Side-chain swaps in an antibody Fv against a Halothiobacillus helix-hairpin-helix protein

Our target was the helix-hairpin-helix DNA-binding motif class 1 domain-containing protein from Halothiobacillus: MNMWIKSLVLIFALGAGSMAYAMDKVNLNTATVTQLESVKGIGPKLAGAIVAYRQAHHGFKSLDELKSVKGIGDKKYVKIKNAFSLGAMKSTKP

We started from this Fv, its heavy chain (HC) and light chain (LC) each numbered sequentially: VH: EVQLVQSGAEVKKPGESLKISCKGSGYTSTKYFIGWVRQMPGKGLEWMGMIHLRYGYTRYSPSFQGQVTISADKSITTAYLQWSSLKASDTAMYYCARRPGSIHAGGLDPWGQGTLVTVSS VL: DIVMTQTPLSSPVTLGQPASISCRSSQSLVYGNGINYLSWLQQRPGQPPRLLIYKASDRASGVPDRFSGSGAGTDFTLKISRVEAEDVGVYYCMQHKQTPLTFGGGTKVEIK

Every structure and outcome here came from a model's prediction, and none from an experiment.

Step 1. We began with two swaps, HC Y57R in CDR-H2 and HC G101N in CDR-H3. Judged against the starting design, the variant's predicted hold on the target was looser. HC Tyr57 had rested against the target's Ala52 and Tyr53, while the HC Gly101 backbone had hydrogen-bonded to its Gln55. The variant could not be placed reliably, and neither swap could be blamed alone.

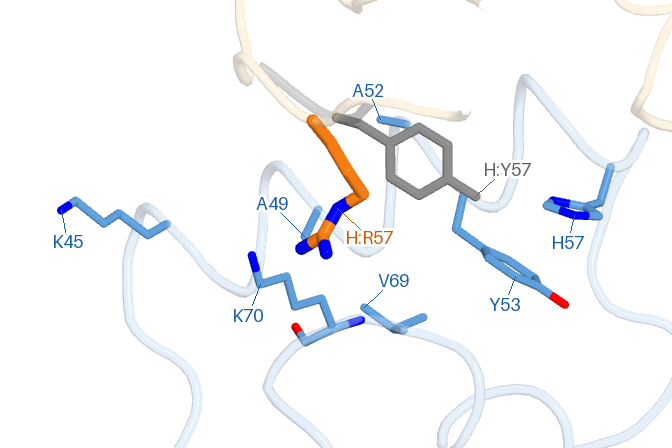
HC Y57R overlaid on the earlier pose near target Ala52 and Tyr53, with the old side chain gray, the new one orange and target residues blue. Each close-up shows one of several predicted models, with close polar atoms joined by dashes; a bond that most other predictions lack is treated as absent in the text.

Step 2. Next came HC R99N in CDR-H3 with LC K97L in CDR-L3. This variant was predicted to lose affinity. HC Arg99 had leaned on target Ala56 and hydrogen-bonded to its backbone, whereas LC Lys97 had only grazed target His58. The shorter asparagine may have fallen short of that backbone, but with paired swaps and no dependable pose, that remained a guess.

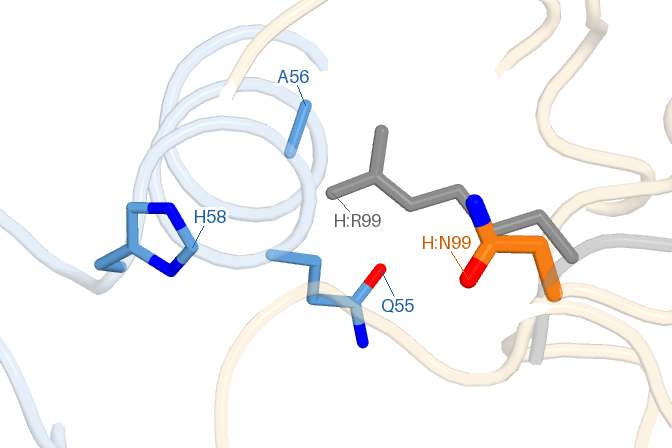
HC R99N beside target Gln55, Ala56 and His58.

Step 3. With HC Y55S in CDR-H2, recognition of the target was expected to deteriorate. HC Tyr55 had covered a largely nonpolar helical patch formed by the target's Val33, Gly48, Val51 and Ala52. The variant's position was uncertain, but serine was probably too small to stand in for tyrosine. We still had the starting design.

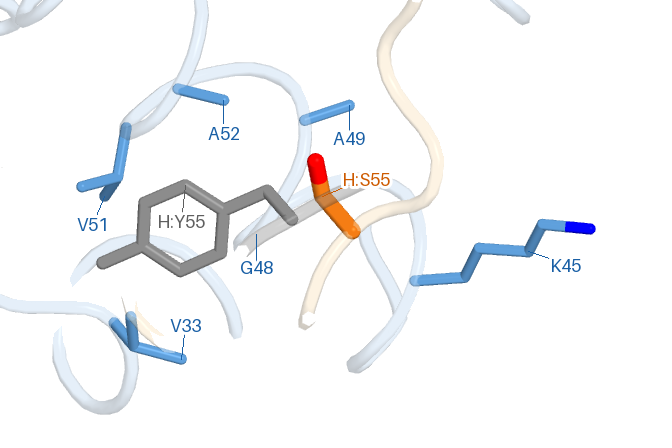
HC Y55S with target Val33, Gly48, Val51 and Ala52.

Step 4. In terms of modelled binding, LC Y31H in CDR-L1 made the binder superior to the starting design. Like the tyrosine, LC His31 lay against target His58 and Lys61, but it added a hydrogen bond to the backbone of target His57. A compact ring with polar nitrogens apparently suited this spot, even though the HC Gly101 and Ile103 backbones lost their bonds to target Gln55 and His58, respectively. We carried the swap forward.

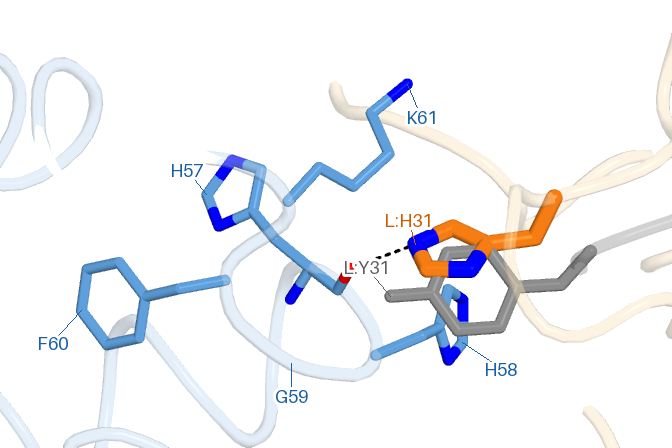
LC Y31H along the target stretch from His57 to Lys61.

Step 5. Let's talk about HC G101P in CDR-H3. It left predicted binding about where it was. HC Gly101 by then only brushed target Gln55, and proline did the same. The loop seemed to tolerate a stiffer residue without profiting from it, so glycine stayed.

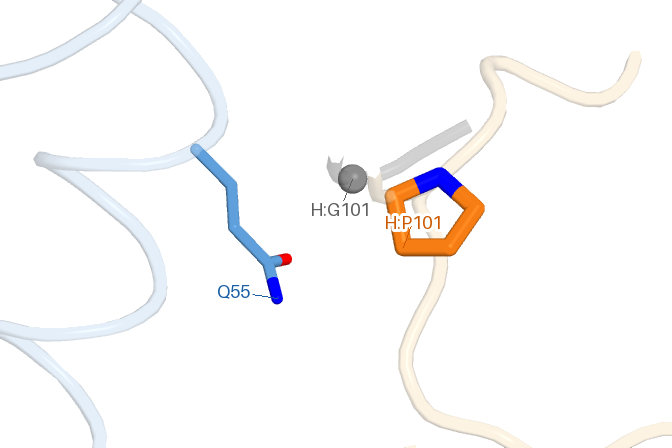
HC G101P next to target Gln55.

Step 6. The next swap was LC Y37K in CDR-L1. Compared with the best design so far, its computed grip was far looser. LC Tyr37 had set its ring against target His58, and the lysine variant found no convincing placement. A flexible, positively charged chain was presumably a poor substitute for a flat aromatic face beside that histidine.

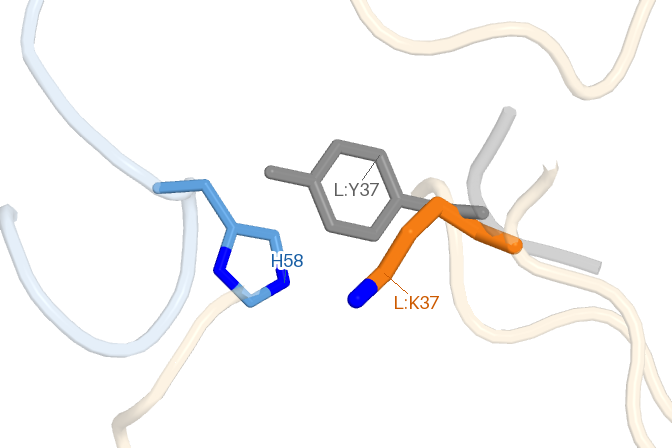
LC Y37K beside target His58.

Step 7. Here HC F33W in CDR-H1 was paired with LC Y37L. The variant was predicted to lose a great deal of affinity. HC Phe33 had sat on the target's Ala52, Gln55 and Ala56, and LC Tyr37 on its His58. Tryptophan might have crowded the helix, or leucine might have covered the histidine poorly; there was no trustworthy structure to tell us.

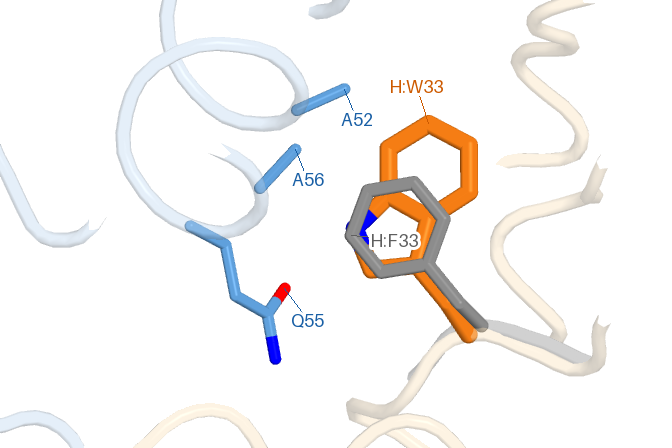
HC F33W with target Ala52, Gln55 and Ala56.

Step 8. With HC F33W again, now alongside LC Y37A, recognition was expected to deteriorate sharply. Once more the pose was unresolved. Alanine offered very little to replace the ring against target His58, but because tryptophan was never tried alone at HC position 33, we could not divide the loss between the swaps. Neither pair was kept.

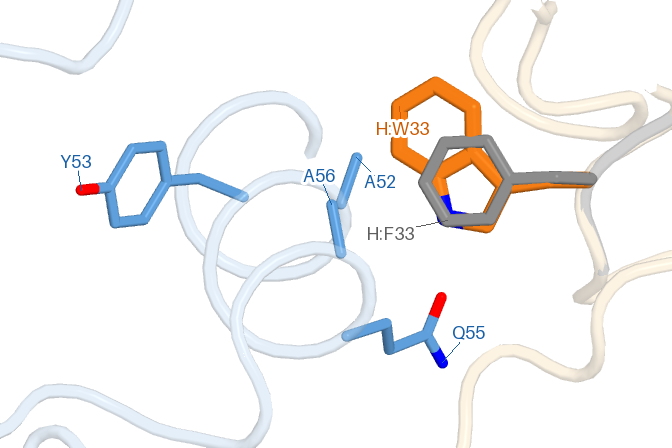
HC F33W superimposed on the earlier pose, with target Ala52, Tyr53, Gln55 and Ala56.

Step 9. As for LC T99S in CDR-L3, its predicted binding was on par with the best design so far. LC Thr99 had made only glancing contact with target His57, and serine made no lasting contact at all. The threonine's methyl group seemed to matter little at this stage, and the design stayed as it was.

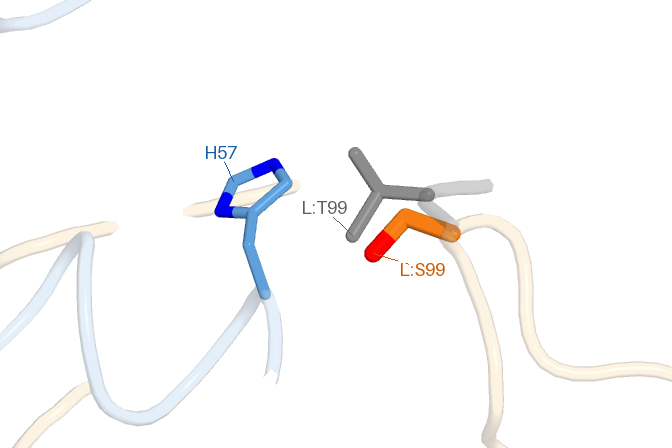
LC T99S near target His57.

Step 10. Now consider HC K31N in CDR-H1 together with LC H96D in CDR-L3. They helped predicted binding greatly. HC Lys31 had scarcely reached target Gln55, whereas asparagine hydrogen-bonded to it. LC Asp96 kept the backbone bond that histidine had made to target His58. Elsewhere, HC Gly101 regained its backbone bond to target Gln55 and HC Ile103 settled against target Arg54 and Gln55, while HC Phe33 came off target Ala52. A closer fit around the glutamine was a plausible reason, but neither swap was isolated. Both went forward.

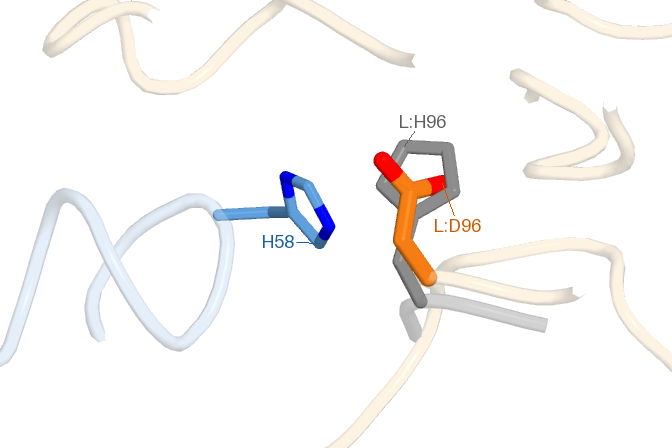
LC H96D beside target His58.

Step 11. Then came HC I103L in CDR-H3. Set against the best design so far, its modelled hold was looser. HC Ile103 had touched the target's Arg54, Gln55, His58 and Gly59, with a backbone hydrogen bond to His58. Leucine kept all but the Gln55 contact, and LC His31 lost a hydrogen bond it had by then formed to target Lys61. Since the two side chains were isomers, the position of the branch probably mattered. Isoleucine stayed.

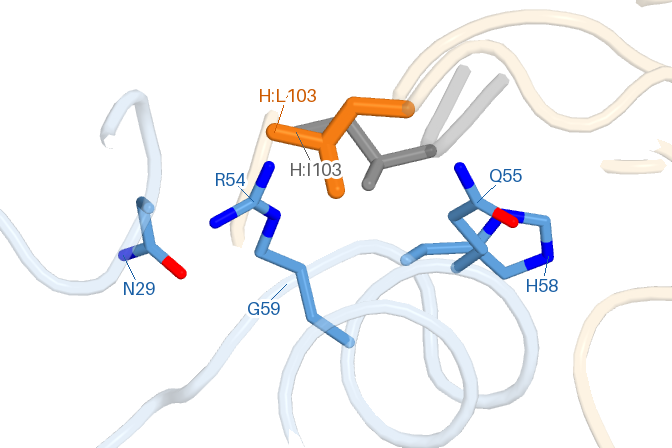
HC I103L among target Arg54, Gln55, His58 and Gly59.

Step 12. Back in CDR-H2, the HC Y55F variant was predicted to lose affinity. Phenylalanine covered the target's Val33, Gly48, Val51 and Ala52 just as tyrosine had, so the contacts did not explain the loss. Taken with the serine result, this suggested that the position benefited from both ring and hydroxyl, and we retained tyrosine.

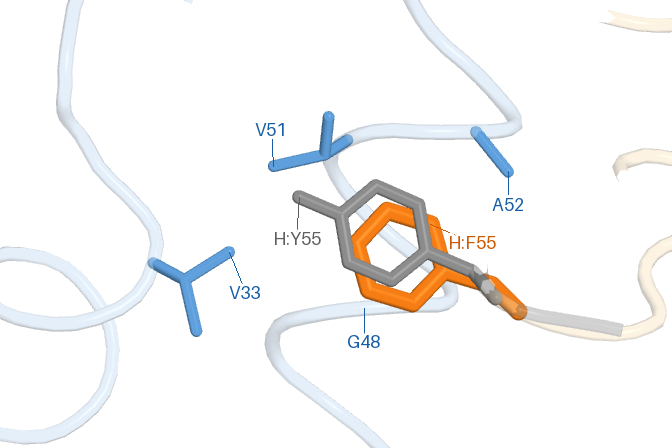
HC Y55F with target Val33, Gly48, Val51 and Ala52.

Step 13. With LC Y37W in CDR-L1, recognition was expected to improve. LC Tyr37 had by then been hydrogen-bonding to target His58 as well as lying against it; tryptophan kept only the packing. Across the interface, HC Phe33 returned to target Ala52, HC Tyr57 reached target Ala49, and HC Arg59 bonded to the backbone of target Ser68. In exchange, HC Tyr55 left target Ala52, HC Ile103 left target Gly59, and LC His31 lost its bond to target Lys61. A broad aromatic face seemed to matter more here than the hydroxyl, consistent with the lysine, leucine and alanine variants. We kept tryptophan.

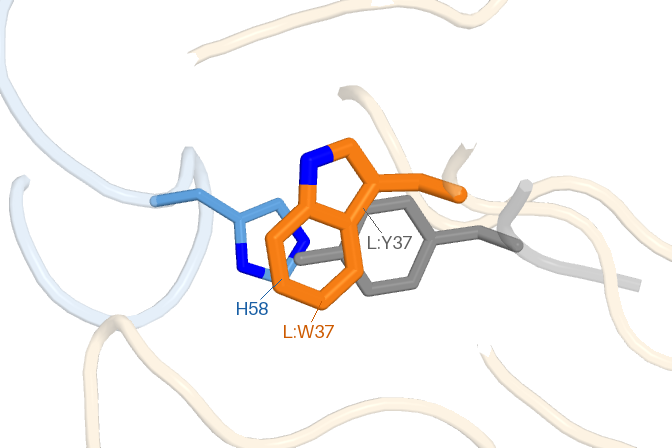
LC Y37W beside target His58.

Step 14. In computed binding, HC I103F in CDR-H3 made the binder far inferior to the best design so far. Phenylalanine preserved isoleucine's contacts with target Arg54 and His58, including the backbone bond, and added Gln55 and Gly59. However, HC Arg99 lost its bond to the backbone of target Gln55, and LC Asn33 parted from target Ser91. The bulkier ring may have bought local contact at the expense of the wider fit, and it was set aside.

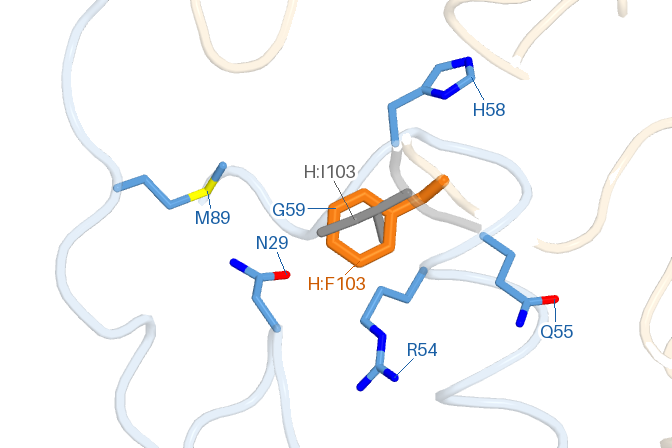
HC I103F with target Arg54, Gln55, His58, Gly59 and Met89.

Step 15. Let's turn to HC R99W in CDR-H3. It hurt predicted binding badly. HC Arg99 had hydrogen-bonded to the target's His58 and to the backbone of its Gln55 and Ala56. Tryptophan kept the packing against Ala56 and also lay against His58, but made none of those bonds. HC Met50 came off target Ala56, HC Gly101 lost its bond to target Gln55, and HC Ile103 left target Arg54. As with asparagine, the likely deficit was arginine's combination of reach and multiple hydrogen-bond donors, and arginine stayed.

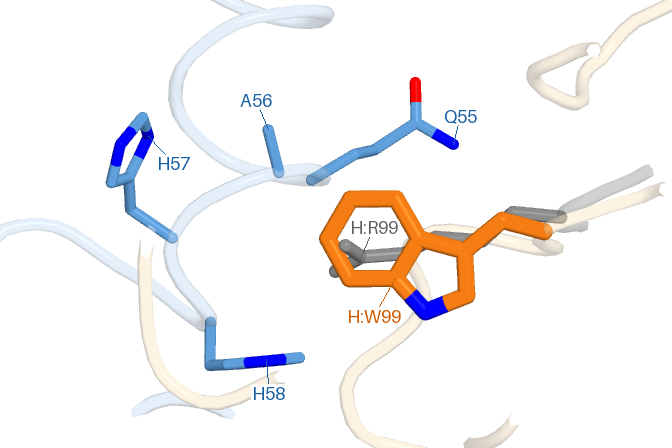
HC R99W with target Gln55, Ala56, His57 and His58.

The best design overall came from step 13 and carried HC K31N with LC Y31H, Y37W and H96D. It had a confidently modelled interface and was predicted to bind far better than the start: VH: EVQLVQSGAEVKKPGESLKISCKGSGYTSTNYFIGWVRQMPGKGLEWMGMIHLRYGYTRYSPSFQGQVTISADKSITTAYLQWSSLKASDTAMYYCARRPGSIHAGGLDPWGQGTLVTVSS VL: DIVMTQTPLSSPVTLGQPASISCRSSQSLVHGNGINWLSWLQQRPGQPPRLLIYKASDRASGVPDRFSGSGAGTDFTLKISRVEAEDVGVYYCMQDKQTPLTFGGGTKVEIK

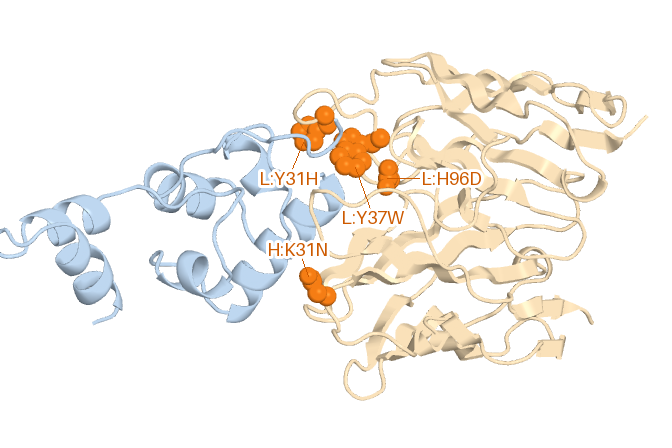
The whole final complex, with the target pale blue, the binder pale orange and side chains that differ from the start as orange spheres.

So what did this target want? The predictions favored hydrogen bonds around its Gln55 and His58, flanked by aromatic packing. On the helix, that meant tyrosine at HC position 55, with HC Phe33 and Tyr57 alongside, although those two were changed only in pairs. Target Gln55 took hydrogen bonds from HC Asn31, His52 and the Gly101 backbone, while HC Arg99 linked the target's backbone to its His58. Around that histidine, the predictions preferred isoleucine at HC position 103, a small polar ring at LC position 31 and a large aromatic at LC position 37. HC Asn31 and LC Asp96 were favored as a pair.

The same predictions argued against removing the ring at LC position 37, trimming HC Tyr55, replacing HC Arg99, and reshaping or enlarging HC Ile103, even when the replacement touched more of the target.